Reading a Nanobody Interface on a Bacterial META Domain Protein

The target is a META domain-containing protein from an unclassified Methylomonas species. The surface covered by the binder combines a greasy stretch of strand, broken by small residues, with a neighboring helix that carries both oily and charged side chains. The binder is a nanobody, a single antibody domain that reaches its target mainly through three loops, CDR1, CDR2 and CDR3. All structures and binding effects described here are computed; they are plausible, but they remain predictions, not measurements.

Target sequence: MFKNFRLPRRCLLVLPLLWISACAVVDGDASVGREAQADAAIKDRVWQLSRFDADAGDESFTVGASDRYTLTLLADGSYRVKADCNRMQGAYRLESERRIALSLGAATLAECGPDSHYAQYLRQLSEVRQFEVIDKTGQLKLITDKGRLIFDPAEHEAP

Starting binder sequence: QVQLQESGGGLVQPGGSLRLSCAASGRTFSLVVGGWFRQAPGKGREFVASINWLVGITDYTDSVKGRFTISRDNAKNTMYLQMNNLKPEDTATYYCARGGPMRLSRGPEEYDHWGQGTQVTVSS

Folding the sequences together gives this model.
């Protein structure tokens, strides 16, 4: 019936065995592993906001290297946000194709002063639709209805 | 647990106005994202309006734009729907709902708590 699978490595086919074709299984496993690895890359670390790049017709802002504006996506499906003098937390959901949805659990809404970006930051988080990790820089991009939030990874987990 | 209770429905002539209220008990932030839906007999629930009060964003279905206004009173933990220039086609049971995700959605499946409904009838 069959004989030699010495295909060069290309693989092959696996016939029946059981083998799903080790390559196919491996490919499937590799794909699942890459998705899990991408999800793991954004979880359980502090992301520090660097800037909001607005689409045309809206206003961009930069916050510099500061931990005043952060996002942490915990592995248990909860998130935590520092928005200057305010905090927000709740649940998040990751869906296919890099989609992300944030649901509100609790938030404070104190006035942080005229130079704060807290209101715009919270507004953009409330409209987030997708995420992307930029491989070249390690930054997290959250795509919103009005632009993109760009975060730098922090060196350690949030307190 | 959040509980939602609508009020303010009734019978009104075409061109008239009504103000619906949705009172929430429980955690105040549960009504930060809220919406109004309506259901006419024999039809599914149809999106009317929604609000994200944390950031001040609203959405309306096209047939009510300019006539209906959604709003919220933080002190009373109450959401409102002001309905002006009512038409017979607005006749329905109106439901308020609390949304899950902060990004507004017109899909009823994205709302996780619902009130009992209040009837609005627009008839000569």
């Amino acid at each position: 019936m069959f004989k030699n699978f010495r295909l060069p490595r290309r693989c092959l086919l696996v016939l029946p065995l059981l083998w799903i074709s080790a390559c196919a299984v491996v490919d499937g496993d590799a794909s699942v592993g890459r998705e899990a690895q991408a999800d793991a890359a954004i979880k359980d670390r502090v992301w520090q906001l660097s800037r909001f790049d607005a689409d045309a017709g809206d206003e961009s802002f930069t916050v510099g290297a500061s931990d005043r504006y952060t996002l942490t996506l915990l592995a248990d499906g909860s998130y935590r946000v520092k928005a200057d003098c305010n905090r927000m937390q709740g649940a998040y959901r990751l869906e296919s194709e890099r989609r992300i949805a944030l649901s509100l659990g609790a938030a404070t809404l104190a006035e942080c002063g005229p130079d704060s970006h807290y209101a715009q930051y919270l507004r953009q988080l409330s409209e987030v639709r997708q995420f992307e990790v930029i491989d070249k820089t390690g930054q997290l991009k959250l795509i919103t209805d009005k632009g993109r939030l760009i975060f730098d990874p922090a060196e350690h987990e949030a307190p | 647990q959040v509980q939602l209770q609508e009020s303010g429905g009734g019978l009104v002539q075409p061109g008239g106005s009504l103000r619906l209220s949705c009172a929430a008990s429980g955690r105040t932030f549960s009504l930060v994202v809220g919406g109004w839906f309506r259901q006419a007999p024999g039809k599914g629930r149809e999106f009317v309006a929604s609000i994200n009060w944390l950031v001040g964003i609203t959405d309306y279905t096209d047939s009510v734009k300019g006539r209906f206004t959604i709003s919220r009173d933080n002190a009373k933990n109450t959401m409102y729907l002001q309905m002006n220039n009512l038409k017979p086609e607005d006749t329905a049971t109106y439901y308020c709902a609390r949304g899950g995700p902060m990004r507004l959605s017109r899909g009823p499946e994205e709302y996780d708590h619902w009130g009992q409904g209040t009837q609005v009838t627009v008839s000569s």

Residues are numbered sequentially along each chain, not by an antibody scheme.

In the starting model, CDR3 lies along the target's strand residues Ala101 to Ser103. The binder's Met102 sits among the target's Met88, Leu102, Leu104 and Ser126, and its backbone pairs with that of Leu102. Binder Arg103 forms a salt bridge with target Asp145, although target Arg129, of like charge, is close by. Binder Glu110 pairs with target Arg93. From CDR1, Val32 rests on target Leu104. From CDR2, Leu54 meets target Leu109, while Val55 and Ile57 lie against the helix around target Arg123.

Each variant below is compared with the parent sequence, meaning the best design so far.

1. Here Gly100Ser, in CDR3, is examined. Predicted binding to the target is greatly enhanced by it, and the variant becomes the new parent. Gly100 used its backbone to hydrogen-bond to target Ser103; Ser100 instead pairs backbone to backbone with target Leu104. Elsewhere, binder Ser30 now packs against target Gly105, and the Arg103 side chain exchanges its packing on target Glu127 for a hydrogen bond to that residue's backbone. Serine is less flexible than glycine, which may help hold the loop in this arrangement.

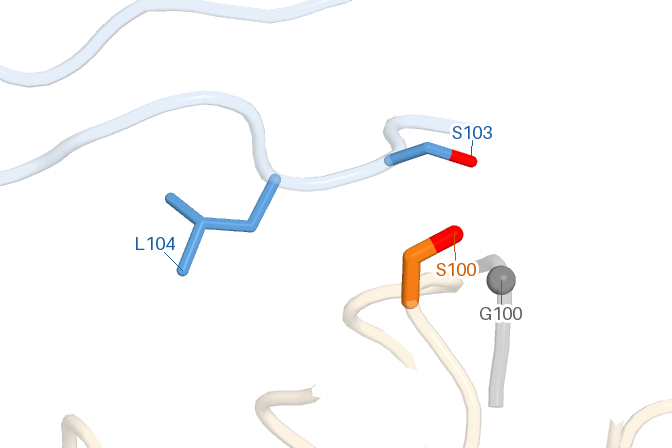
Close-up of Gly100Ser with target Ser103 and Leu104; the old side chain is gray, the new one orange and the target's residues blue. These views use one predicted model apiece and draw its polar contacts as dashes; only those that persist from model to model count as bonds in the text.

2. Judged against the parent sequence, Met102Phe, at the center of CDR3, is predicted to confer greatly diminished binding to the target. The parent stays as it was. Met102 touches target Met88, Leu102, Ser103, Leu104 and Ser126. Phe102 keeps Met88, Leu102, Ser126 and the backbone pairing with Leu102, gains Leu125, but loses Ser103 and Leu104. Packing by binder Ser30 on Gly105 and by Ile57 on Glu127 also disappears, while Arg103 regains packing on Glu127. A stiff aromatic ring may fit less well here than flexible methionine, given the rest of this parent.

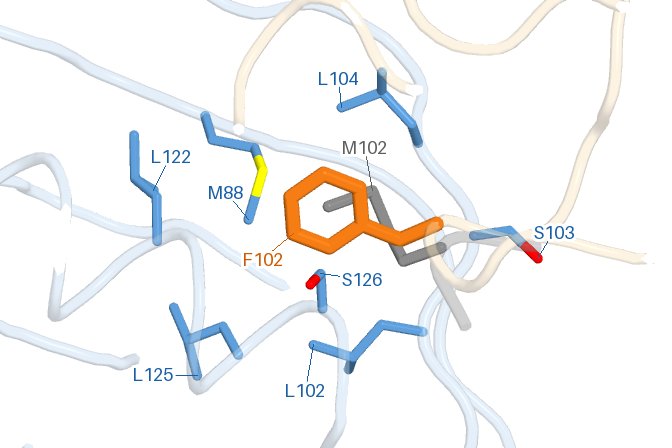
Close-up of Met102Phe with target Met88, Leu102, Ser103, Leu104, Leu122, Leu125 and Ser126.

3. Against the target, the form carrying Leu54Ile in CDR2 and Pro101Val in CDR3 performs far worse than the parent sequence, by prediction. The parent is retained. Before the changes, Leu54 packs on target Ala107 and Leu109, and Pro101 only grazes Leu102 and Ser103. With both changes, the model no longer settles on a reliable placement, so no new contacts can be read. Both substitutions keep a greasy side chain, and this variant cannot show which one matters.

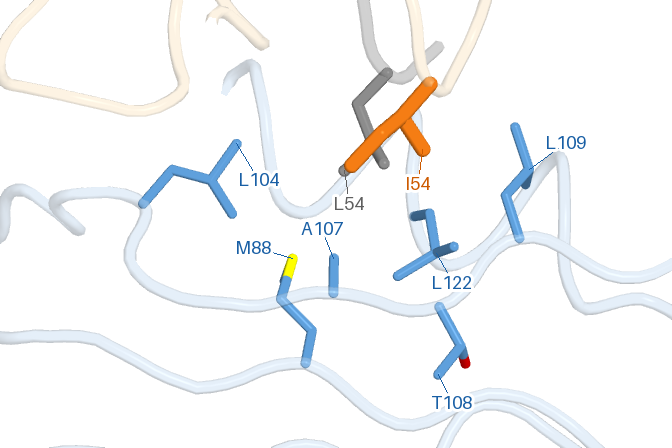
Close-up of Leu54Ile with target Met88, Leu104, Ala107, Thr108, Leu109 and Leu122.

4. Ser30Glu in CDR1 together with Met102Tyr in CDR3 makes predicted binding much weaker, and the parent stands. Ser30 had packed on target Gly105, and Met102 had occupied the greasy patch formed by Met88, Leu102 and Leu104, also touching Ser103 and Ser126. The altered binder has no dependable modelled position. Glutamate adds a negative charge and tyrosine a polar hydroxyl, either of which may suit these sites poorly, but the two effects are not separated.

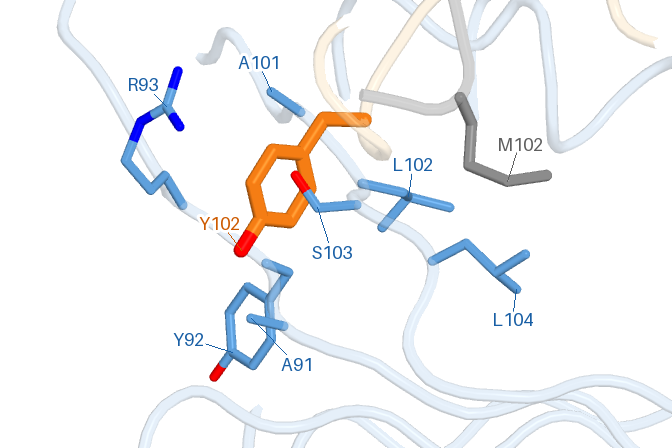
Close-up of Met102Tyr, laid onto the earlier design's pose, with target Ala91, Tyr92, Arg93, Ala101, Leu102, Ser103 and Leu104.

5. The complex between the target and the Phe29Leu variant, changed in CDR1, is predicted to bind far less tightly than the parent sequence, which is kept. Phe29 makes only marginal contact with target Leu104, and Leu29 makes no lasting contact. The larger differences lie elsewhere: binder Ser100 returns to a backbone hydrogen bond to target Ser103 and loses its pairing with Leu104, Ser30 leaves Gly105, and Met102 leaves Ser103. Pro101 gains packing on Ala101, and Arg103 on Glu127. Residue 29 may therefore matter mostly through its influence on neighboring loops.

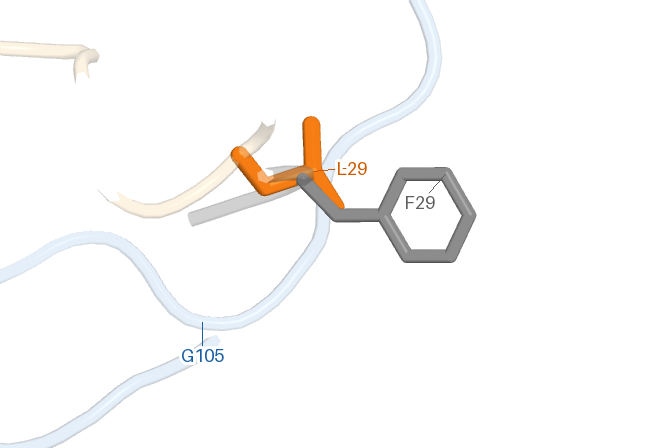
Close-up of Phe29Leu with target Gly105.

6. Here Leu54Ile is examined alone. Predicted binding to the target is greatly diminished by it, and the parent is unchanged. Leu54's packing on target Ala107 and Leu109 cannot be compared with anything new, because the model again finds no trustworthy placement. In this parent, then, Leu54Ile is enough by itself to cause a large predicted loss; Pro101Val remains unjudged. Isoleucine is about as large and as greasy as leucine, so the contacts leave the size of the loss unexplained.

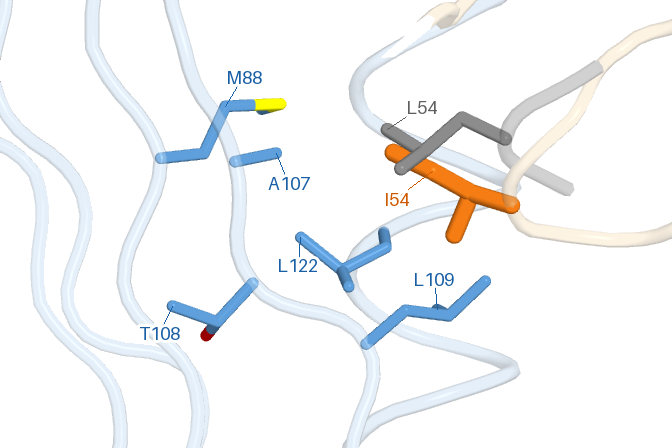
Close-up of Leu54Ile with target Met88, Ala107, Thr108, Leu109 and Leu122.

7. Judged against the parent sequence, Leu54Lys is predicted to confer greatly diminished binding to the target, so the parent carries on. The leucine rests on target Ala107 and Leu109, both nonpolar. With lysine, no reliable arrangement emerges from the model. A likely reason is that a positive charge is poorly suited to a greasy contact.

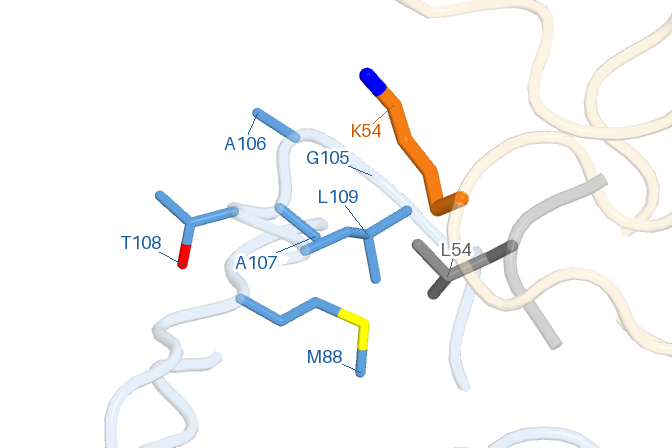
Close-up of Leu54Lys with target Met88, Gly105, Ala106, Ala107, Thr108 and Leu109.

8. Against the target, the Met102Leu form performs far worse than the parent sequence, by prediction, and is not carried forward. Leu102 of the binder still packs on target Met88, Leu102, Leu104 and Ser126 and keeps the backbone pairing with target Leu102. It loses Ser103, and binder Ser30 loses Gly105. Leucine is shorter than methionine and may fill the site less well, yet these small contact losses do not fully account for so large a drop.

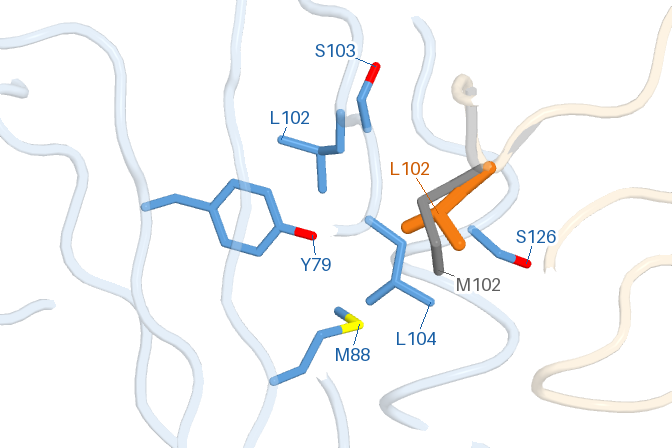
Close-up of Met102Leu with target Tyr79, Met88, Leu102, Ser103, Leu104 and Ser126.

9. Phe29Glu makes predicted binding stronger, and this variant becomes the new parent. Phe29 brushed target Leu104; Glu29 brushes both Leu104 and Gly105. Neither contact is substantial. A side chain that buries so little against the target may do better when it is polar, which would also be consistent with the poor showing of leucine here.

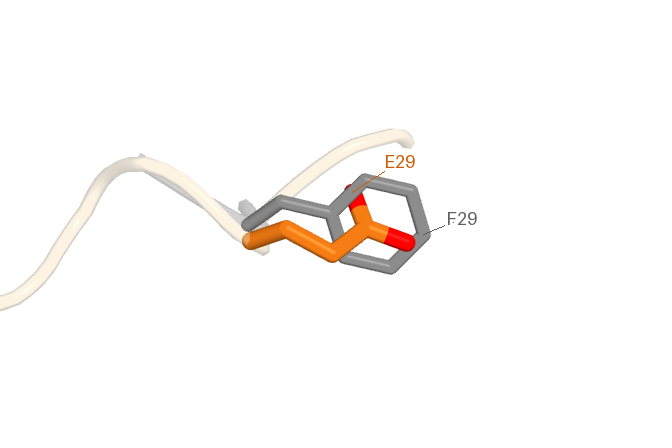
Close-up of Phe29Glu; no target residue is close enough to be drawn.

10. The complex between the target and the variant combining Glu29Phe, Val32Ala, Val55Ile and Pro101Gly is predicted to bind far less tightly than the parent sequence, which remains in place. In that parent, Val32 packs on target Leu104, Val55 on Leu122 and Arg123, and residues 29 and 101 make only light contacts. The variant has no settled pose. Glu29Phe alone would merely restore the previous parent, which was modelled clearly, so the other changes or their combination probably contribute. None can be singled out.

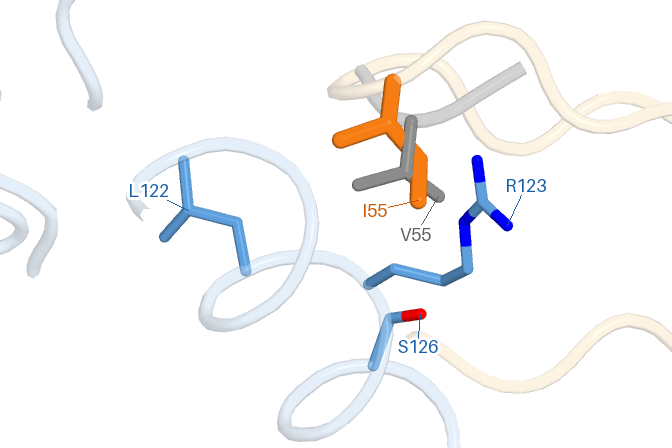
Close-up of Val55Ile with target Leu122, Arg123 and Ser126.

11. Here Val32Ala and Pro101Leu are examined together. Predicted binding to the target is enhanced by them, and the pair joins the parent. Ala32, though smaller, still packs on target Leu104. Leu101 keeps the proline's light touches on Leu102 and Ser103 and adds one on Ala101. These contact differences are too small to explain the gain, and the pair leaves the credit undivided.

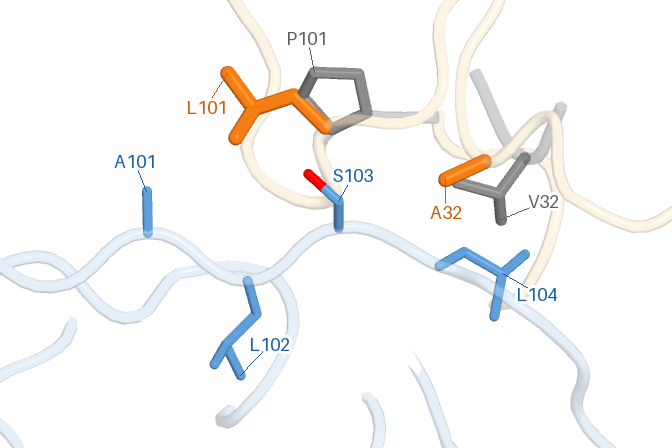
Close-up of Pro101Leu and Val32Ala with target Ala101, Leu102, Ser103 and Leu104.

12. Judged against the parent sequence, Leu54Ile is predicted to confer essentially no change in binding to the target; the parent keeps Leu54. Isoleucine packs on target Leu104 and Leu109, where leucine packs on Ala107 and Leu109. One greasy contact replaces another, which may be why little changes. The same substitution was costly in an earlier parent lacking Glu29, Ala32 and Leu101, so its effect appears to depend on the surrounding sequence.

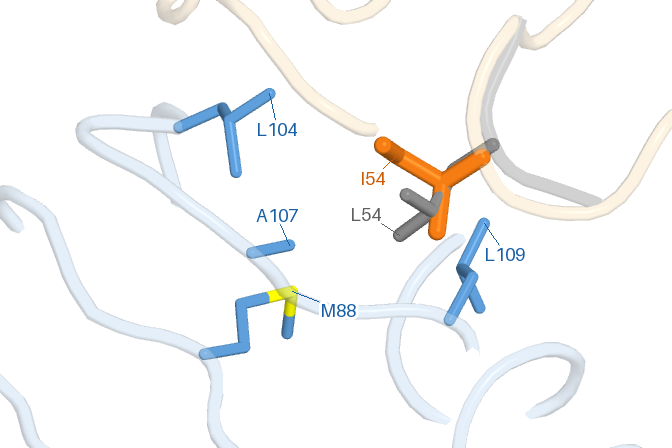
Close-up of Leu54Ile with target Met88, Leu104, Ala107 and Leu109.

13. Against the target, the form with Val33Ile, Trp53Leu, Ile57Thr and Met102Phe performs better than the parent sequence, by prediction, and becomes the new parent. Residues 33 and 53 make no steady target contact before or after. Thr57 keeps packing on target Arg123 but gives up Glu127. Phe102 again trades Ser103 and Leu104 for Leu125, keeping Met88, Leu102, Ser126 and the backbone pairing. Binder Arg103 loses its backbone pairing with Ser126. The contacts do not explain the gain. Phenylalanine at 102 was costly alone in an earlier parent, so its partners or the altered background may make it acceptable.

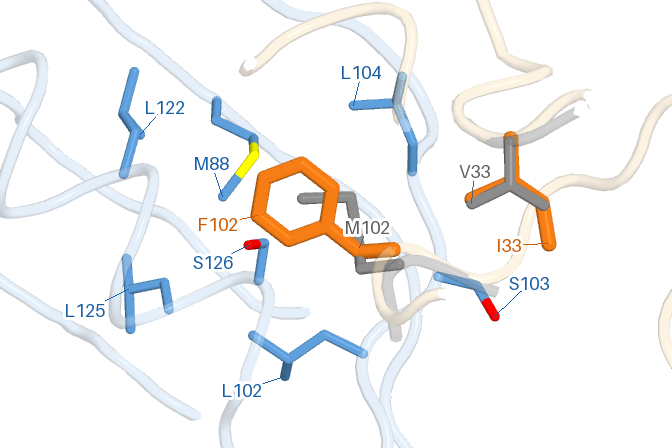
Close-up of Met102Phe and Val33Ile with target Met88, Leu102, Ser103, Leu104, Leu122, Leu125 and Ser126.

14. Asn52Asp, in CDR2, makes predicted binding much weaker, and the parent is left alone. Asn52 only skims target Ser126, and the aspartate form yields no dependable placement. The two side chains are nearly the same size, so the added negative charge is the likelier problem.

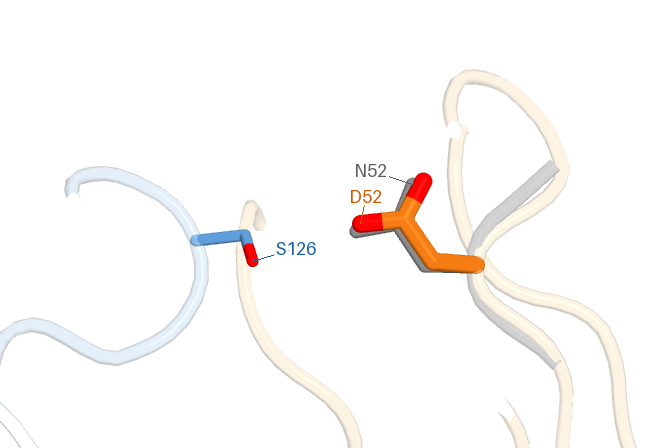
Close-up of Asn52Asp, laid onto the earlier design's pose, with target Ser126.

15. The complex between the target and the Leu101Asn variant is predicted to bind about as tightly as the parent sequence, which is retained. Asn101 keeps the light contacts with target Leu102 and Ser103 but loses the one with Ala101. With so little contact at stake, this position may accept either a greasy or a polar side chain.

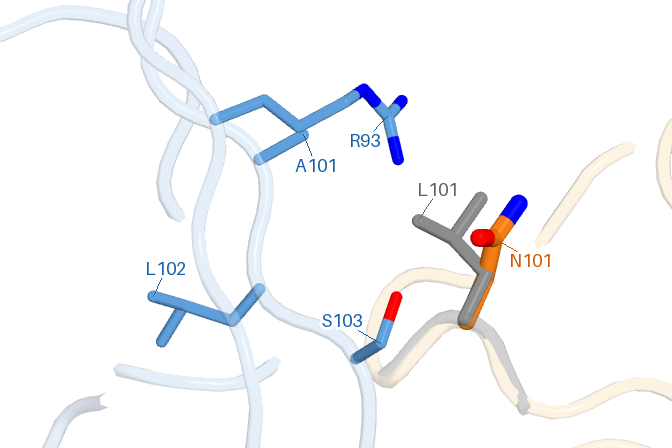
Close-up of Leu101Asn with target Arg93, Ala101, Leu102 and Ser103.

The overall best is the thirteenth variant, predicted to bind far better than the starting design.

Final binder sequence: QVQLQESGGGLVQPGGSLRLSCAASGRTESLAIGGWFRQAPGKGREFVASINLLVGTTDYTDSVKGRFTISRDNAKNTMYLQMNNLKPEDTATYYCARGSLFRLSRGPEEYDHWGQGTQVTVSS

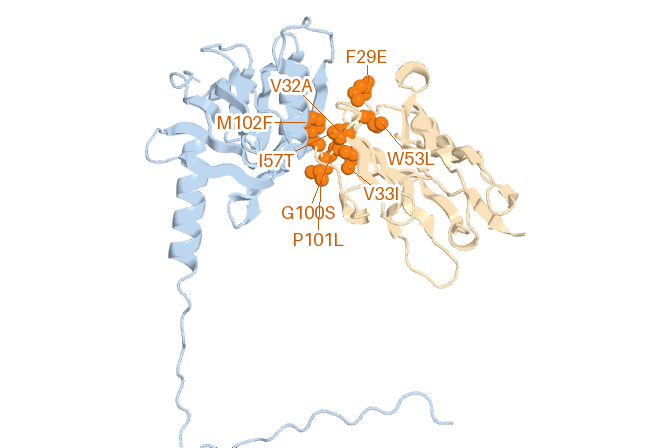
The whole final complex, with the target pale blue, the binder pale orange and the side chains that differ from the start shown as orange spheres.

What this target wants from a binder

The predictions favor a CDR3 that runs along the target's strand, with residue 100 pairing through its backbone with Leu104 and residue 102 with Leu102. Serine is favored over glycine at 100. Position 102 calls for a large nonpolar side chain against Met88, Leu102 and Ser126: methionine serves in the earlier parents, and phenylalanine is accepted only in the company of other changes. Leucine there is disfavored, and tyrosine is doubtful. Arg103 is worth keeping for its modelled salt bridge with Asp145 and its hydrogen bond to the Glu127 backbone, though no variant tests it.

In CDR2, position 54 wants a greasy side chain near Leu109. Leucine is the safer choice, isoleucine depends on context, and lysine is best avoided. Val55 and Thr57 lie against Arg123, but neither is tested alone. Asn52 should not become aspartate.

In CDR1, a small residue at 32 can still cover Leu104, and glutamate is favored at 29 over phenylalanine or leucine. Position 101 is lenient between leucine and asparagine. The broader lesson is that a substitution's predicted value belongs to its background: a change that fails in one parent may deserve another look in a later one.